# Shaping a minibinder against phosphoribosyl-AMP cyclohydrolase

The target is phosphoribosyl-AMP cyclohydrolase from Methanosarcinales.

Target sequence: MLMVAYMNDEALKKTLSTGTVHYWSRSRKKLWKKGESSGHLQILKEIFVDCDGDALLLKIEQKGGACHTGYRSCFYRSIDGKIIGERIFDPDEVY

Starting binder: GDYDDVVVLIDEEGKPLLFAALLEFLLENAPKGENPRIFRQAIRILRQLAKKSKNPKYQKAASELRREFSKKYGDEFLKFFDEDFQ

Here is the predicted structure of the unmutated complex.
């Protein structure tokens, strides 16, 4: 499990047509290609929809790390604040 | 395969357009002769959301999809598209 994000229809269309994952930034109201600047692209392999249509599950091949903080997963911290992941790249060198 | 997981959340406001885009993709890429019942759940969700929202943009998307499904699978398929959900 690497991350949670949002898509609108434009992001989904781009993801399906290119095979590379695109998300929708609700705060910036902007399409973004995941990993465009870092090269840490996400290659779409499979897509599933939940029973109520409220979520998609993407199976992807992750290039590099999914988190801009340098971790492979954005879920690198437990609820008590302890870091349980390992930084796999230096974000200052990539971003 | 050992692929990684990402969860994409769909908010209620954008849901009809997202499902319209998914249905359009599936229609364009489905094999000729594919059983149209594979689209049943997605069509049901789209129609319920479009009916509830009353947004003209969603109504237009649903209408366009209905026409494309009829062209590919014939008018018999329109029964699934035209069913009322209560």
């Amino acid at each position: 499990m690497l991350m949670v994000a949002y898509m609108n229809d434009e992001a989904l269309k781009k993801t399906l047509s290119t095979g590379t994952v695109h998300y929708w930034s609700r705060s910036r109201k902007k399409l973004w290609k995941k990993g465009e600047s870092s090269g840490h692209l996400q290659i779409l392999k499979e897509i599933f929809v939940d029973c109520d249509g409220d979520a998609l599950l993407l199976k992807i091949e992750q290039k590099g790390g999914a988190c801009h903080t340098g971790y492979r997963s954005c879920f690198y911290r437990s609820i008590d604040g302890k870091i349980i992941g390992e930084r796999i790249f230096d974000p200052d060198e990539v971003y | 395969g050992d692929y990684d997981d990402v969860v994409v959340l769909i908010d209620e406001e954008g849901k009809p357009l997202l499902f319209a885009a998914l249905l359009e993709f599936l229609l364009e890429n489905a094999p000729k002769g594919e059983n149209p019942r594979i689209f049943r759940q997605a069509i049901r969700i789209l129609r319920q959301l479009a009916k509830k929202s009353k947004n003209p943009k969603y109504q237009k998307a649903a209408s366009e999809l209905r026409r494309e499904f009829s062209k590919k699978y014939g008018d018999e398929f329109l029964k699934f598209f035209d069913e009322d959900f209560q």

Every structure and binding effect here is computed rather than measured.

## Design 1: I10L

When I10L is introduced into the starting binder, our first template, the predicted complex is about as tight as before. Ile10 sits in a binder loop against target Asp54, Ala55 and Leu56, with a main-chain hydrogen bond to Asp54. Leucine loses touch with Ala55 but keeps the rest, while some contacts elsewhere come and go. A similar aliphatic side chain seems to do the same job, and the template keeps isoleucine.

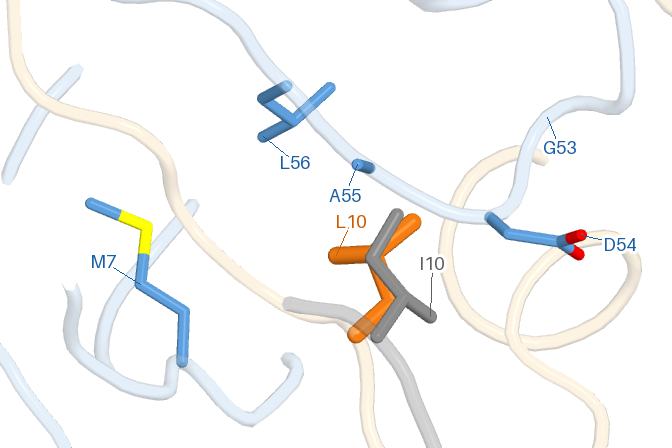
The I10L swap, with the old side chain in gray, the new one in orange and target residues, including Asp54, Ala55 and Leu56, in blue. In every panel, a dashed line is a polar contact in that particular model; only those that persist from model to model count as bonds in the text.

## Design 2: K15L and A21V

Should the binder carry K15L and A21V, its predicted affinity holds steady. Both lie in its first helix. Leu15 still touches target Gly53, but gives up the lysine's salt bridge to Asp54 and hydrogen bond to the Asp52 backbone. Val21 reaches target Leu12 and Lys13, where alanine meets only Asp9. The added packing may offset the polar losses, or neither may matter much. Neither swap is kept.

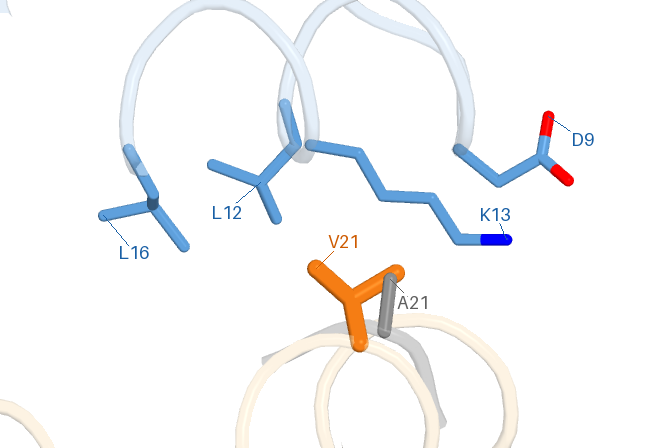
A21V beside target Asp9, Leu12, Lys13 and Leu16.

## Design 3: F19W

Assuming the binder acquires F19W, the modelled complex is about as stable as the template's. Neither phenylalanine nor tryptophan makes a lasting contact with the target from this spot in the first helix, which probably explains why the larger ring changes so little. Phe19 stays.

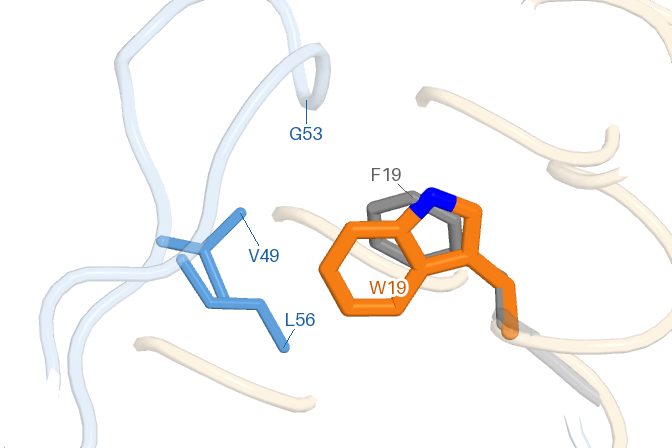
F19W, shown with target Val49, Gly53 and Leu56.

## Design 4: I10D

I10D is predicted to make the binder hold the target less well. The variant cannot be placed reliably, so there are no new contacts to read. Still, the swap puts a carboxylate where isoleucine lies against target Asp54, Ala55 and Leu56. Since leucine is tolerated here, I suspect lost hydrophobic packing and repulsion from Asp54. The template is unchanged.

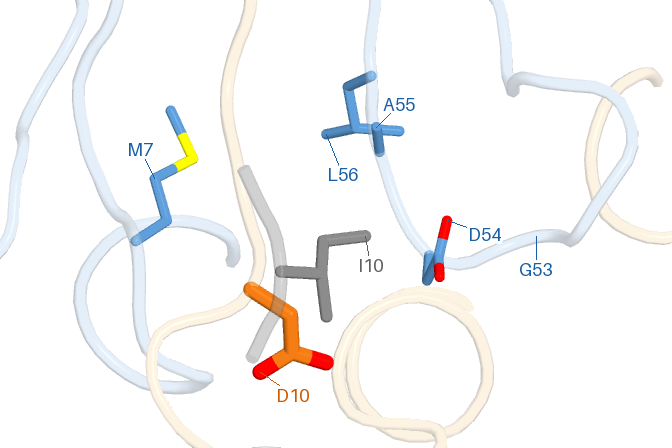
I10D among target Met7, Asp54, Ala55 and Leu56.

## Design 5: V7K

With V7K, affinity for the target is expected to stay put. Val7, on the binder's strand, touches target Met1 and forms backbone hydrogen bonds with Met3 and Ala5. Lysine preserves all of this and also reaches target Ala55. The position seems to work mainly through its backbone, with lysine's aliphatic stem standing in for valine. The swap is not carried forward.

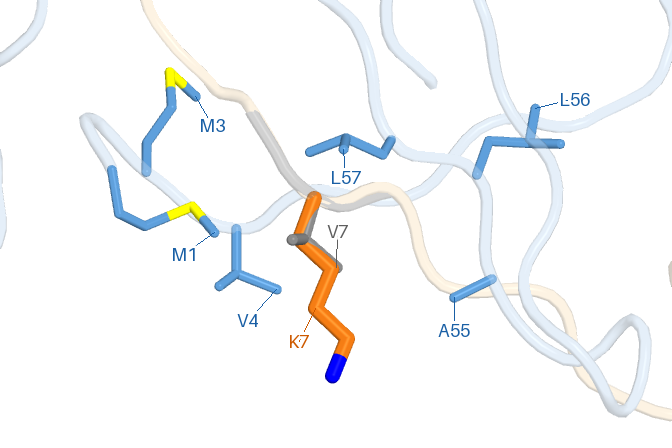
V7K near target Met1, Met3, Val4 and Ala55.

## Design 6: V8K and L9A

When V8K and L9A are introduced together, the predicted complex is far weaker. In the template, strand residue Val8 lies against target Tyr6, Met7, Leu56 and Leu58, while its neighbour Leu9 covers target Val4 and Tyr6. The variant has no dependable binding mode. A charge in hydrophobic surroundings and a shortened side chain next door could each be costly, and this pair cannot separate them. Both are dropped.

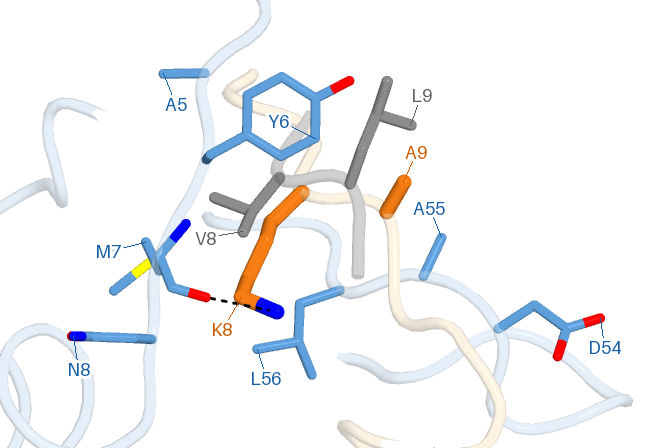
V8K and L9A with target Ala5, Tyr6, Met7 and Leu56.

## Design 7: E24R

Should the binder carry E24R, its computed affinity stays about level. Glu24 in the first helix forms a salt bridge with target Lys13, whereas arginine finds no steady partner. Binder Lys15 also loses its hydrogen bond to target Asp52, and binder Ala21 its contact with Asp9. These interactions appear to contribute little, and the template stays as it is.

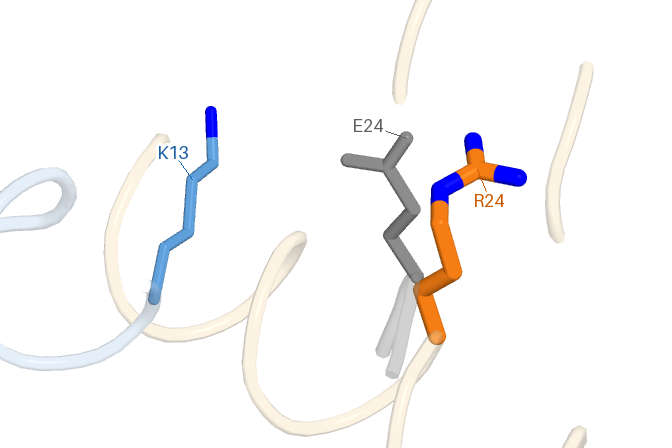
E24R and target Lys13.

## Design 8: V6F

Assuming the binder takes on V6F, the complex is predicted to be less stable. Val6 rests against target Met3 and Tyr23, and its backbone pairs with target Leu58. No trustworthy arrangement emerges with phenylalanine. My guess is that the ring is too large to fit while the strand stays paired. Valine remains.

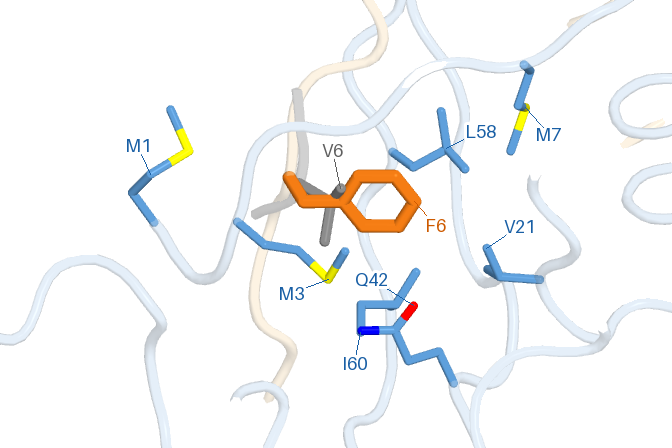
V6F amid target Met3, Val21, Leu58 and Ile60.

## Design 9: L18N

L18N makes the design a poorer binder in the prediction. From the first helix, Leu18 contacts target Leu12 and Leu56, bridging a helix and a strand of the target. Asparagine is similar in size but polar, and presumably suits those leucines badly, although the variant's placement is too uncertain to show it. The template keeps Leu18.

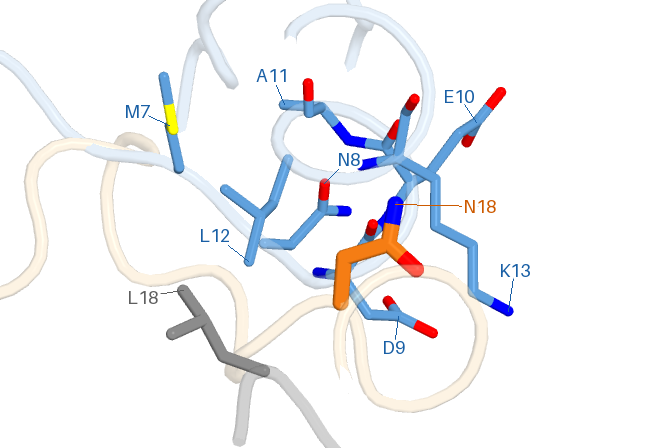
L18N laid onto the template's pose, near target Met7, Asp9, Leu12 and Lys13.

## Design 10: V8Y

With V8Y, affinity for the target is expected to increase. Tyrosine keeps valine's contacts with target Met7, Leu56 and Leu58, along with the backbone pairing to Leu56. It leaves target Tyr6 but extends to Val21 and Tyr23, and hydrogen-bonds to the backbone of His22. Elsewhere, binder Val7 picks up target Val4, and binder Ile38 picks up target Glu46.

Valine apparently leaves room in a mostly hydrophobic pocket that an aromatic ring can fill. This design becomes the template.

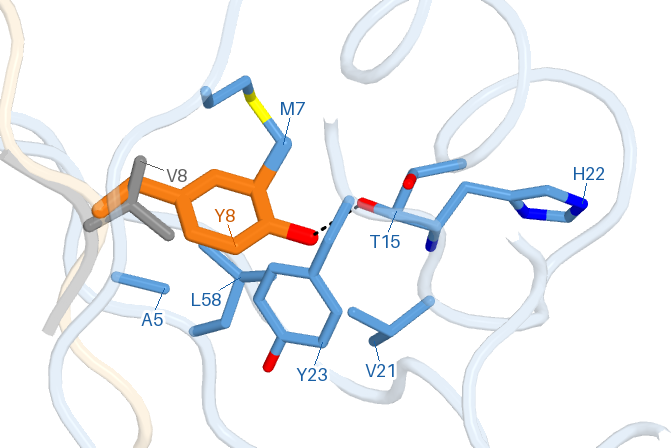
V8Y among target Met7, Val21, His22, Tyr23 and Leu58.

## Design 11: F25V

When F25V is introduced into the new template, the modelled complex is far weaker. Phe25, in the first helix, lays its ring on Leu16 and Ser17 of the target's helix. With valine the binder has no well-defined position on the target. The short side chain probably cannot span the gap, and its beta branching is also less favorable in a helix. Phe25 is retained.

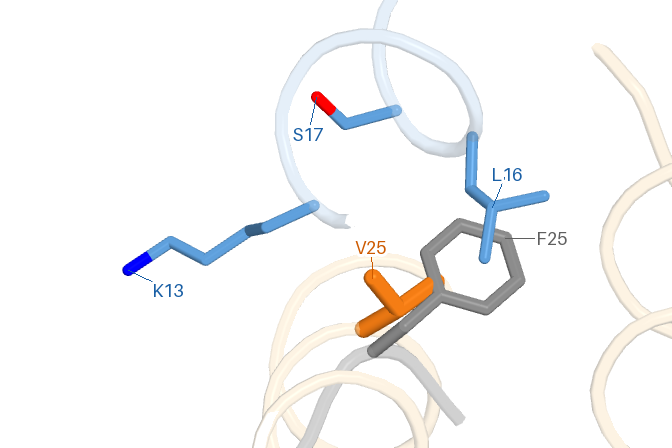
F25V opposite target Lys13, Leu16 and Ser17.

## Design 12: D5Y

Should the binder carry D5Y, its predicted affinity falls. Like aspartate at this strand position, tyrosine touches target Met1, Leu57 and Lys59 and pairs with the backbone of Leu2. What disappears is the salt bridge to target Lys59, which makes that charge pair the likeliest explanation. The template keeps Asp5.

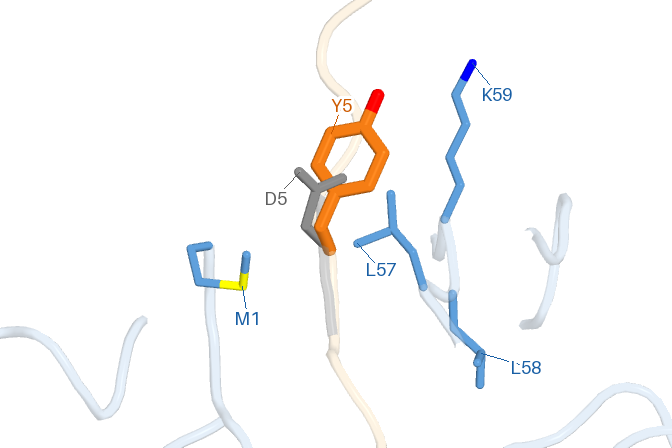
D5Y alongside target Met1, Leu57 and Lys59.

## Design 13: V7I and I10Y

Assuming the binder acquires V7I and I10Y, the computed complex is far less stable. In the template, Val7 touches target Met1 and Val4, and Ile10 fits against target Asp54, Ala55 and Leu56. The variant gives no reliable structure to compare. Since position 7 accepts lysine, I lean toward the bulky tyrosine disturbing the loop, but neither swap is tested alone. Both are discarded.

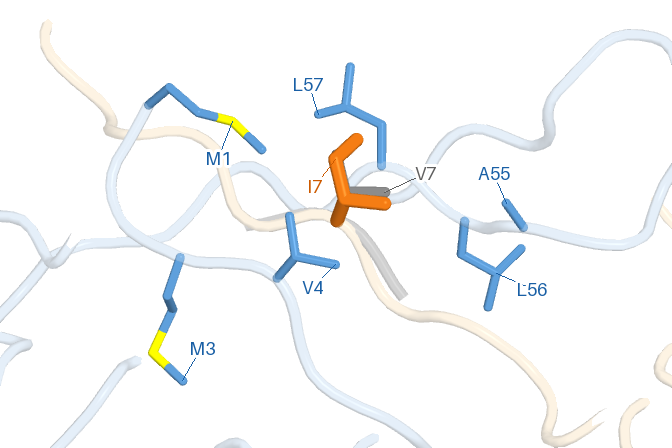
V7I with target Met1, Met3, Val4 and Leu57.

## Design 14: D5V

D5V is predicted to make the binder grip the target less well. The salt bridge to target Lys59 goes again, and this time the binder moves. Val5 takes over the role of binder Val6, touching target Met3 and Tyr23 and pairing with Leu58. Binder Asp4 now pairs with target Leu2, and binder Tyr3 with target Ile60.

It looks as though this end of the strand slips by one residue, so Asp5 may help set the register, although tyrosine holds that register without a charge. The template is unchanged.

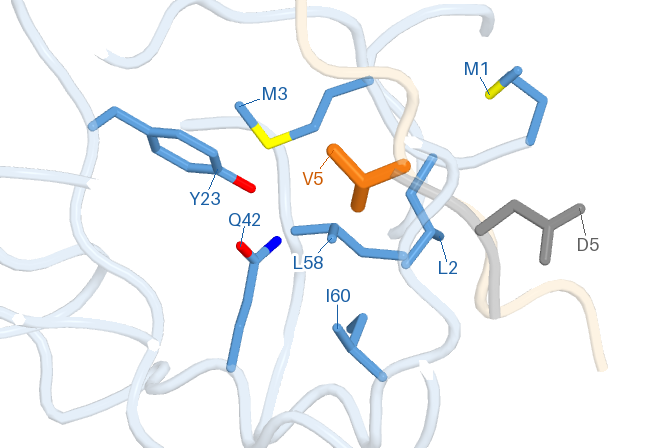
D5V with target Met3, Tyr23, Leu58 and Ile60.

## Design 15: D4W and Y8M

With D4W and Y8M on the strand, affinity is expected to decrease. Trp4 keeps the backbone bond to target Ile60 but no longer packs against it, and merely leans on target Arg72 where aspartate forms a salt bridge. Met8 retains target Met7, Tyr23, Leu56 and Leu58, but loses Val21 and the hydrogen bond to His22. Either the missing charge pair or the missing ring could account for the drop, and neither swap is kept.

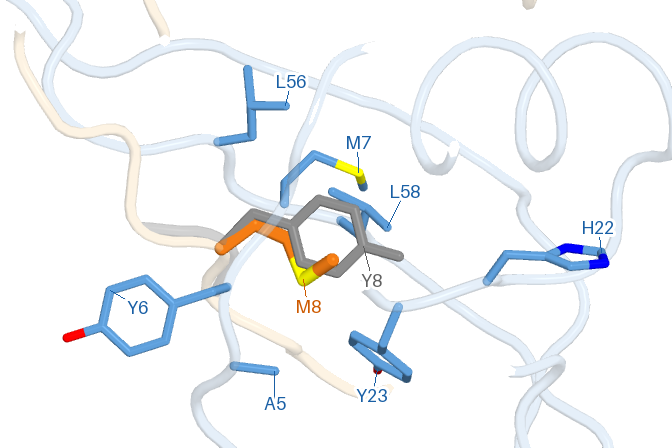
Y8M among target Met7, His22, Tyr23, Leu56 and Leu58.

## Design 16: Y8W and Q41H

When Y8W and Q41H are introduced, the predicted complex is tighter. Trp8 gives up target Val21 and the His22 hydrogen bond, but adds Ala11 and Leu12 on the target's helix. In the binder's second helix, Gln41 hydrogen-bonds to target Glu46 and the Ile47 backbone; histidine loses those bonds and lies against Glu46, Ile47 and Phe48. Among other small changes, binder Ile38 gains target Leu16, and binder Gln48 gains target Val49.

Fuller packing by the indole is a tempting explanation, but the swaps arrive together and neither can claim the gain. Both enter the template.

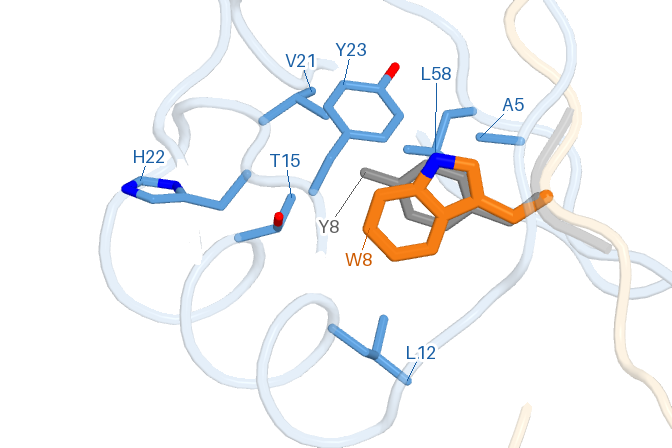
Y8W surrounded by target Ala5, Leu12, Tyr23 and Leu58.

## Design 17: H41N

Should the binder carry H41N, its predicted affinity rises. Asparagine stays against target Glu46 and Ile47, lets go of Phe48, and restores the hydrogen bond to the Ile47 backbone seen with glutamine. A small amide that satisfies the target's main chain seems worth more here than histidine's extra contact. Asparagine and glutamine are never compared directly. The swap is kept.

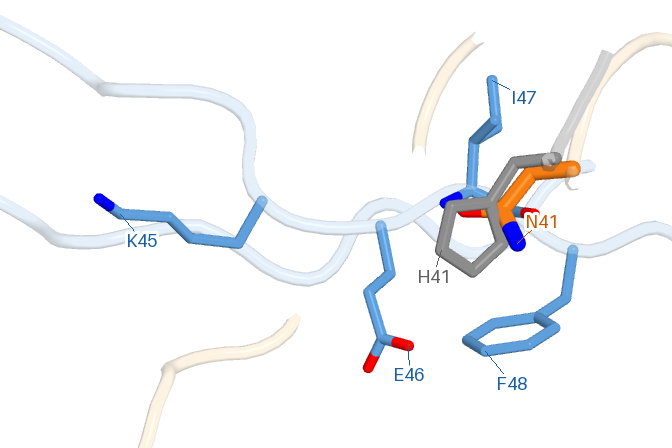
H41N beside target Lys45, Glu46, Ile47 and Phe48.

## What this target wants from a binder

Design 17 is the best overall. It differs from the start by V8W and Q41N, is predicted to bind far better, and has a confidently modelled interface.

Final binder: GDYDDVVWLIDEEGKPLLFAALLEFLLENAPKGENPRIFRNAIRILRQLAKKSKNPKYQKAASELRREFSKKYGDEFLKFFDEDFQ

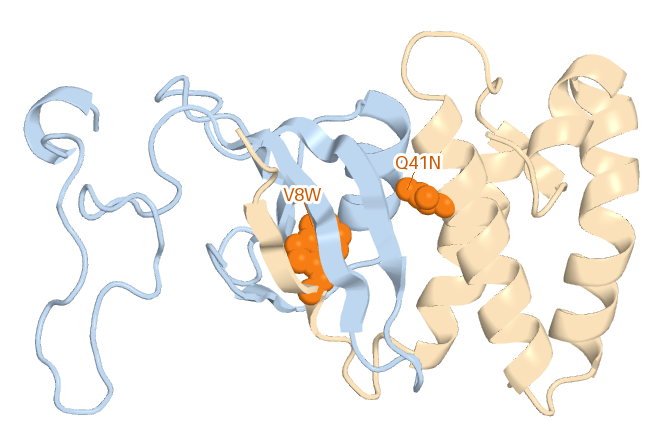
The whole final complex, with the target in pale blue, the binder in pale orange and the side chains changed by V8W and Q41N as orange spheres.

The predictions favor a binder whose residues 4 to 10 pair by backbone hydrogen bonds with two target segments, Leu2 to Met7 and Asp54 to Ile60. Position 8 does best with a large aromatic side chain against target Met7, Tyr23, Leu56 and Leu58: tyrosine helps on its own, and tryptophan appears in the best design. Position 5 favors aspartate facing target Lys59, position 6 a compact valine, and position 10 isoleucine or leucine. Binder Asp4 and Leu9 are prudent to keep, though the evidence for each comes only from paired swaps.

On the binder's helices, the predictions favor hydrophobic Leu18 against target Leu56, aromatic Phe25 against target Leu16 and Ser17, and asparagine at 41 to bond with the backbone of target Ile47. The swaps tried at binder positions 7, 15, 19, 21 and 24 make little predicted difference.

The changes to avoid are a negative charge at 10, a bulky ring at 6, a polar residue at 18, a small one at 25, and loss of the aspartate at 5. The pairs V8K with L9A and V7I with I10Y are also predicted to cost a great deal of binding.